User: The site on D-aminoacyl-tRNA deacylase from Thermobifida fusca combines exposed strand edges, nonpolar patches and arginine-rich loops. How can a 90-residue minibinder satisfy all three?

Target: MRAVVQRVSHASVTVDGKVVGAIDEPGLLALVGVTHTDGPAEAAKLARKLWTLRILEDEKSCSDVGAPLLVVSQFTLYGDARKGRRPTWHAAAPGPVAEPLVDQVVEELRALGARVETGVFGARMSVALTNEGPFTVLLEV

Starting binder: SEEDKALNDVELAIILFAERVYDLEEAEPGEIVEATLTVKTDEGTYTLKVTSREYDEAWDMFDAFLEENGIDENTNPKEIEASSEVIGHQ

Predicted complex (target, then binder):
Amino acid sequence: MRAVVQRVSHASVTVDGKVVGAIDEPGLLALVGVTHTDGPAEAAKLARKLWTLRILEDEKSCSDVGAPLLVVSQFTLYGDARKGRRPTWHAAAPGPVAEPLVDQVVEELRALGARVETGVFGARMSVALTNEGPFTVLLEV
Amino acid sequence: SEEDKALNDVELAIILFAERVYDLEEAEPGEIVEATLTVKTDEGTYTLKVTSREYDEAWDMFDAFLEENGIDENTNPKEIEASSEVIGHQ
Repeated sequence: MRAVVQRVSHASVTVDGKVVGAIDEPGLLALVGVTHTDGPAEAAKLARKLWTLRILEDEKSCSDVGAPLLVVSQFTLYGDARKGRRPTWHAAAPGPVAEPLVDQVVEELRALGARVETGVFGARMSVALTNEGPFTVLLEV
Repeated sequence: SEEDKALNDVELAIILFAERVYDLEEAEPGEIVEATLTVKTDEGTYTLKVTSREYDEAWDMFDAFLEENGIDENTNPKEIEASSEVIGHQ
């Protein structure tokens, strides 16, 4: 399971011209991808890594300061987008496998005490963010 | 391995745009879908638009967009937006 995590001051997801999830204060945008071998253990590990990742101001985590997360499914994280002109997506788990595991990441974060906003799994999502510095991190579990 | 990696913000733009390029591939028969990437830097706001008719050129157009606007691994975009929408039918 992979996440691309960006420190933001604002981020939003829009579906059909409507905002379906947003954070409007310092926090994390997490783009989450699922591979075929992922299970509940990977989702639990990723949630804990996201919650404790020390990339906020003063090397704080979301868990230190109660900062929100916006969690968005991104199956193309298991594509080879940087490997040529036509990426392949064969390493990405299908929707019926991926959706419950992304939902579990969100549920695990909320159980830890996180404020979590989400996109809509499988929707054509528009993603906007205001970057809060050079902190883009790839997590893999 | 379970190793964390630092990425530059151009890699973030690639990642966000890749999902919108997939929307171009998945366009319904007769739909024209447009993918838009907007990047705001210290120097200005730059917009790339690619339609489903241009799917085969999407990454060449992206590479040209970066080069033409001086966006490279040392660029720290202030704002990034990636979107797609149906703009017409045939």

Advisor: The starting binder pairs backbone hydrogen bonds with two target strands, around L138 and L129. Its first helix sets I15 and L16 against the target's V4, L31, L77 and V127, while its D60 meets the target's R85. All structures and effects here are computed predictions of the interface, not measurements. Each design is compared with its parent, the best so far.

User: What does K5→R do?

Advisor: It is predicted to be neutral, so the parent stays. Either residue hydrogen-bonds to the target's L138 through the backbone, which probably explains why exchanging these basic side chains matters little.

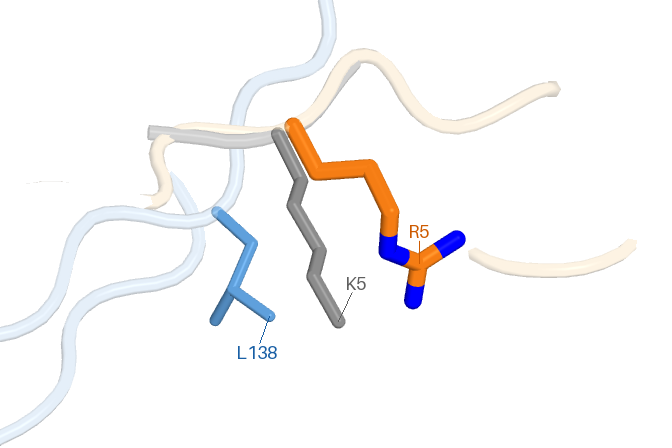
K5→R beside target L138, with the old side chain gray, the new one orange and the target blue. Each close-up shows one of several predicted models, with close polar atoms joined by dashes; the text counts only contacts that most of the models share.

User: What about E11→Y, D56→Y, P77→N and K78→H?

Advisor: Computed binding goes down, and none is kept. The tyrosines make new contacts with the target's V4 and R86, while positions 77 and 78 retain their backbone bonds to its N131. However, the binder's L7 and I15 lose contact with V4, so Y11 may displace useful packing.

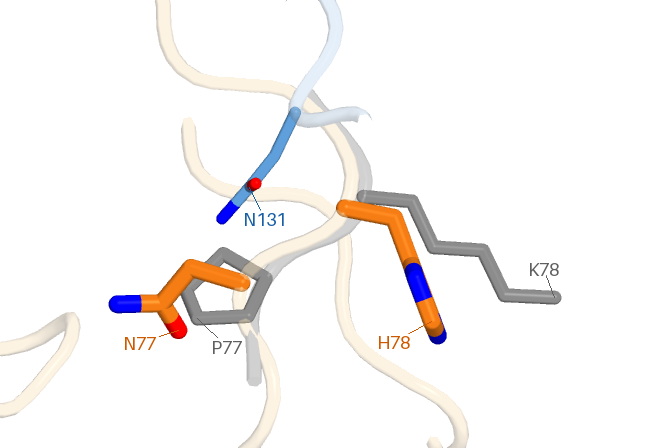
K78→H and P77→N beside target N131.

User: And I15→V, E67→A and D72→T?

Advisor: The modelled interaction is about the same, leaving the parent in place. The smaller valine gives up packing against the target's Q74 but keeps its backbone bond there, and still touches target V4 and L77. Positions 67 and 72 have no lasting target contact before or after.

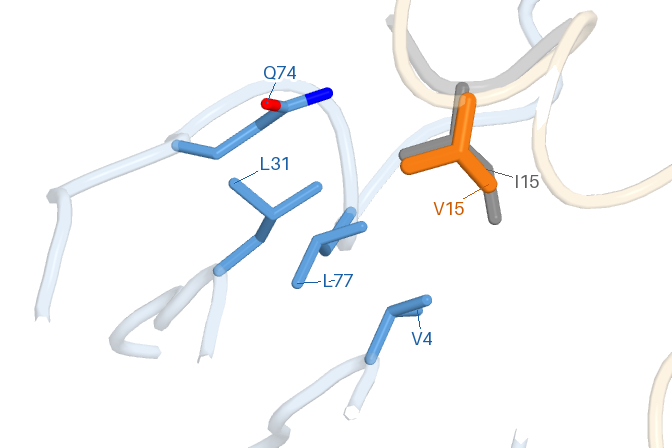
I15→V among target V4, L31, Q74 and L77.

User: What happens with E3→Y?

Advisor: This design is predicted to bind more tightly and becomes the parent. The glutamate only grazes the target, whereas the aromatic ring rests against its nonpolar L53 and V137. The binder's E2 also trades a salt bridge with target K45 for one with R54, while its D4 loses target K49 and L139. The ring plausibly helps both by covering hydrophobic surface and by repositioning the terminus.

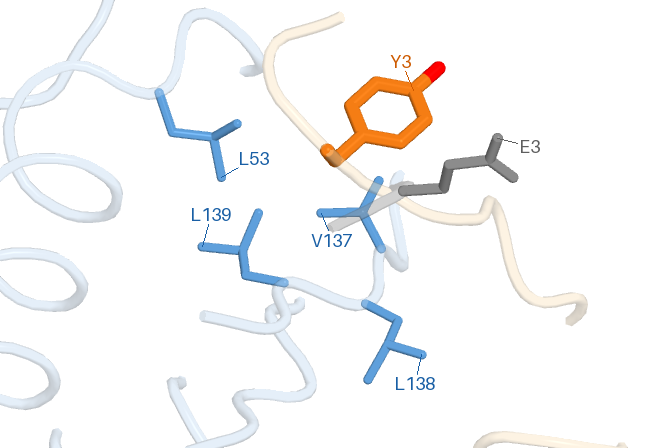
E3→Y near target L53, V137, L138 and L139, with the old binder overlaid on the new pose.

User: How do E2→W, E31→Q and Y55→W fare?

Advisor: They are expected to reduce affinity and are dropped. W2 still lies against the target's R54 but loses the salt bridge and hydrogen bond, and Q31 loses a salt bridge to target R124. W55 gains contact with target R85 and R86, apparently too little to replace those charge pairs.

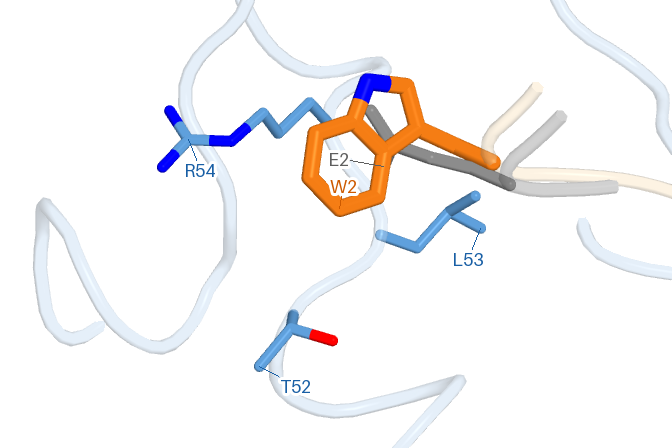
E2→W beside target T52, L53 and R54.

User: What about A6→T, L7→Y and L12→H?

Advisor: The modelled interaction gets far weaker, so the parent stays. In the parent, A6 is peripheral, L7 touches the target's V4 and T136, and L12 touches its Q6 and T136. The mutant cannot be placed reliably, so its contacts are unknown. Bulkier, more polar rings may fit poorly where the leucines sit, but no single mutation can be blamed.

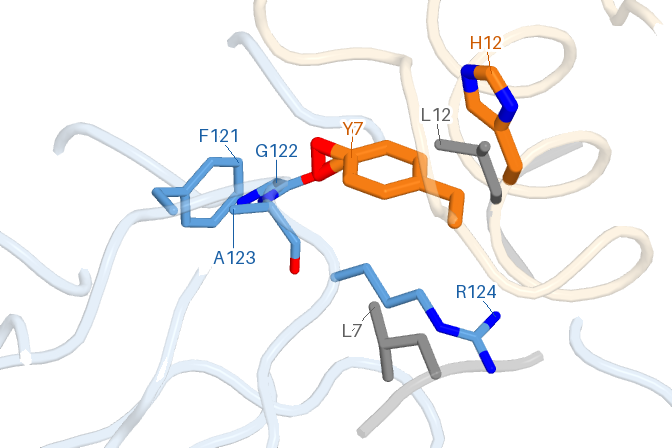
L7→Y and L12→H with target F121, G122, A123 and R124, the old binder overlaid on the new pose.

User: And I14→E, E25→L and D56→E?

Advisor: Computed binding goes up, and all three carry forward. Where isoleucine only brushes the target's R82, E14 forms a salt bridge. E56 preserves the bridge to target R85, and position 25 remains at the fringe. The new charge pair is a plausible cause, though it is not tested alone and the binder's E19 also gains a hydrogen bond to the backbone of target T76.

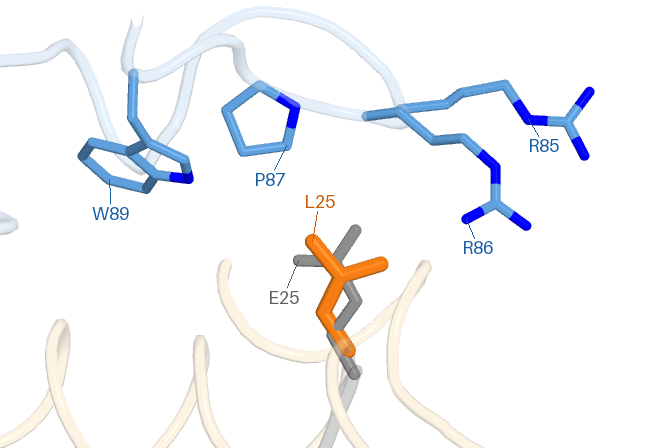
E25→L near target R85, R86, P87 and W89.

User: What does D9→T do?

Advisor: Predicted affinity hardly moves, and the parent is retained. Threonine loses the hydrogen bond to the target's N131. The binder's E14 and E56 also lose their salt bridges, while its W59 and D63 reach target K83, so gains and losses may cancel.

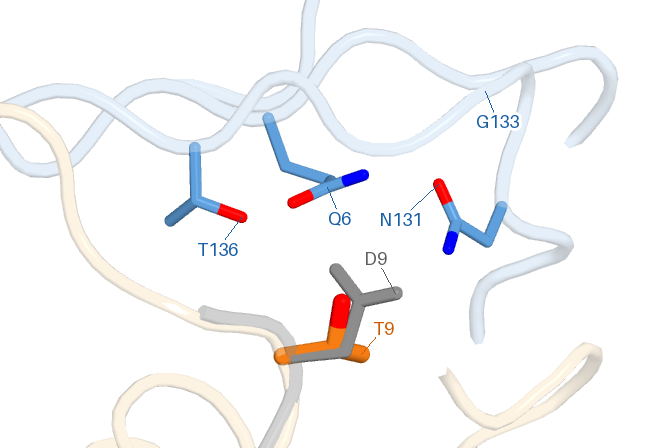
D9→T near target Q6, N131, G133 and T136.

User: How about E2→D, I15→V, R20→N and P77→V?

Advisor: This design is predicted to bind far more weakly and is set aside. D2 keeps its polar bonds to the target's R54 but no longer lies along it. V15 exchanges target V4 and Q74 for L77, while V77 keeps its backbone bond. N20 loses arginine's hydrogen bond to the backbone of target M125, and neighbouring E19 loses its bonds to target T76. That suggests a loosened helix, without isolating the cause.

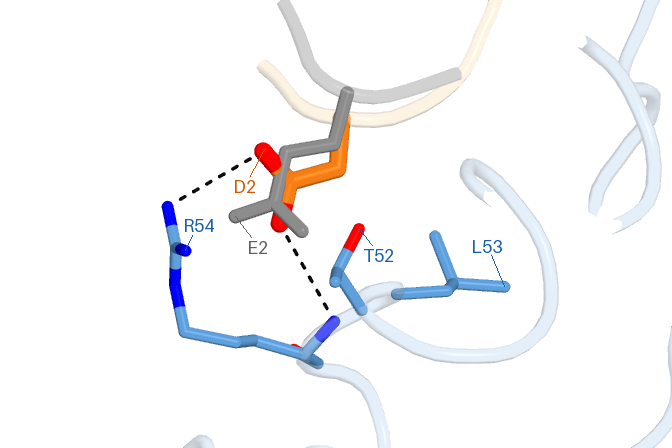
E2→D beside target T52, L53 and R54.

User: And K5→E, A6→E, I15→V and P77→V?

Advisor: Together they are predicted to be slightly beneficial, giving a new parent. Position 5 still pairs with target L138, 6 stays peripheral, 15 keeps target V4 and Q74, and 77 still bonds to target N131. These contacts do not explain the gain. The outcome does suggest that the two valines alone do not account for the previous design's large drop.

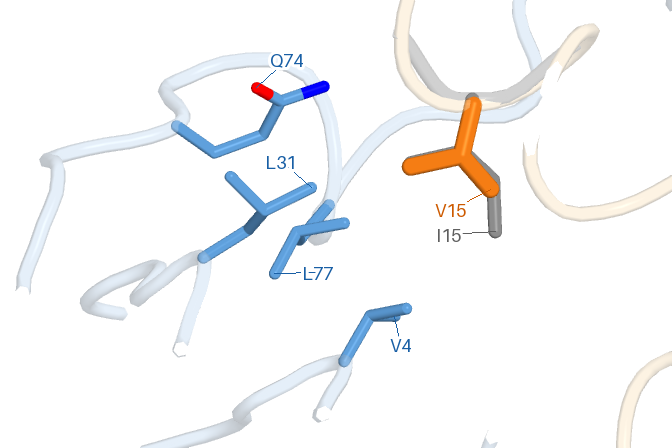
I15→V with target V4, L31, Q74 and L77.

User: What follows from E2→W, V15→L and A18→Y?

Advisor: The modelled interaction gets weaker, and the parent stands. L15 adds contact with the target's L77, and Y18 reaches its P87. But W2 cannot form the salt bridge with target R54, and the binder's E14 loses target R82. Again, added packing seems not to repay lost charge pairs.

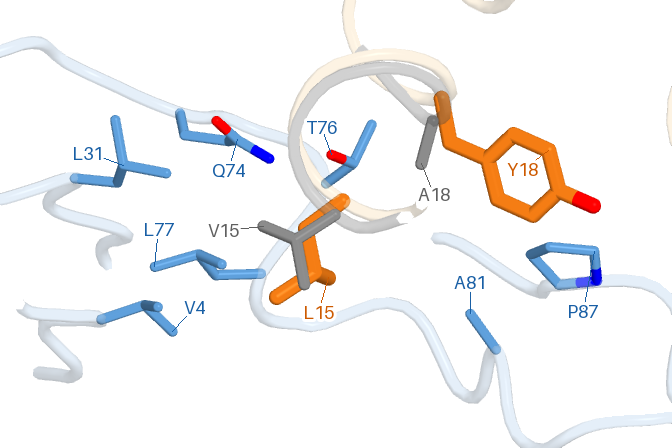
V15→L and A18→Y among target V4, L31, Q74, T76, L77, A81 and P87.

User: What about the reversal Y3→E?

Advisor: It is predicted to be deleterious, so tyrosine stays. Glutamate loses the contact with the target's V137, and the binder's E2 leaves target R54 to sit near the like-charged E140. This single mutation supports the idea that the ring positions the terminus.

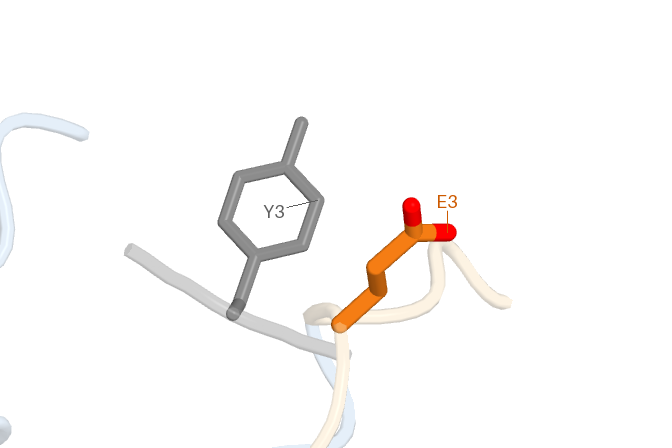
Y3→E with the old binder overlaid on the new pose and no target residue near enough to draw.

User: How do Y22→I, I80→F and S84→Y fare?

Advisor: Computed binding is essentially level, so they are not adopted. I22 keeps the target's T76 and W89 but loses its F75. F80 adds packing against target L129, and Y84 engages target R124 and S126. Those gains may be offset at position 22 and by the binder's L16 losing target L31.

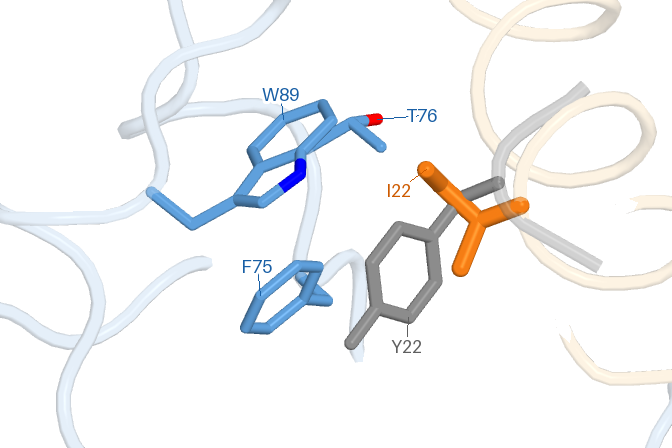
Y22→I beside target F75, T76 and W89.

User: And E2→D, L16→F and L25→E?

Advisor: These are expected to reduce affinity slightly, and the parent remains. F16 adds the target's L29 and L129 to its contacts, but the binder's V15 and E19 lose packing with target V4 and F75, perhaps through crowding. D2 keeps the salt bridge to target R54 without the packing, and E25 replaces nonpolar contact with target W89 by a hydrogen bond. Their separate effects are unresolved.

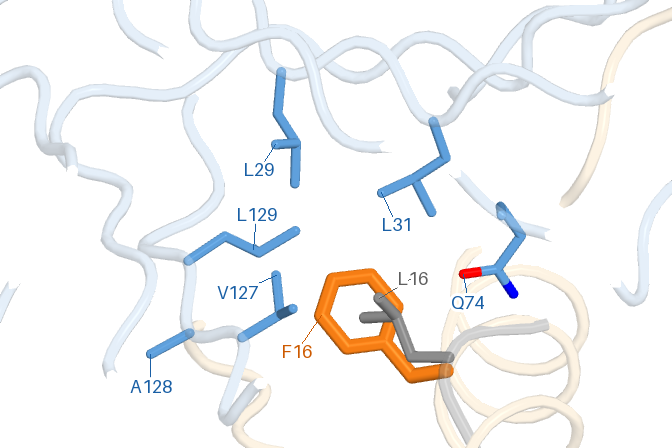
L16→F among target L29, L31, Q74, V127, A128 and L129.

User: Which design is best overall?

Advisor: The current parent, carrying E3→Y, K5→E, A6→E, I14→E, I15→V, E25→L, D56→E and P77→V. It is predicted to bind far more tightly than the start, with a confidently modelled interface.

Final binder: SEYDEELNDVELAEVLFAERVYDLLEAEPGEIVEATLTVKTDEGTYTLKVTSREYEEAWDMFDAFLEENGIDENTNVKEIEASSEVIGHQ

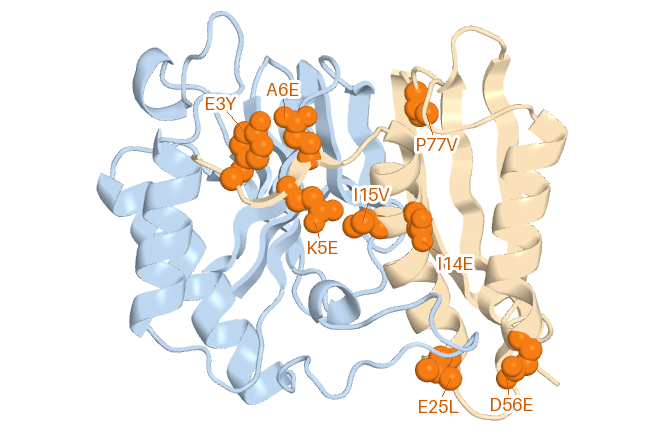
The final complex, with the target pale blue, the binder pale orange and side chains that differ from the start as orange spheres.

User: What does this target want from a binder?

Advisor: The predictions favor backbone pairing at both strand edges, through binder positions 4, 5 and 7 and positions 78, 80 and 82, with some freedom in the side chains. They favor tyrosine at 3 against target V137, the one benefit isolated by single mutations. Aliphatic residues at 7, 12, 15 and 16 cover the patch around target V4, L31 and V127, and the binder's Y22 meets target F75 and W89.

Around that core, the favored design uses E19 and R20 for hydrogen bonds, and acids at 2, 14 and 31 to meet target R54, R82 and R124. Although the evidence comes from combined mutations, the predictions argue against replacing the binder's E2, shortening its R20, putting polar rings at 7 and 12, or trading charge pairs for aromatic bulk.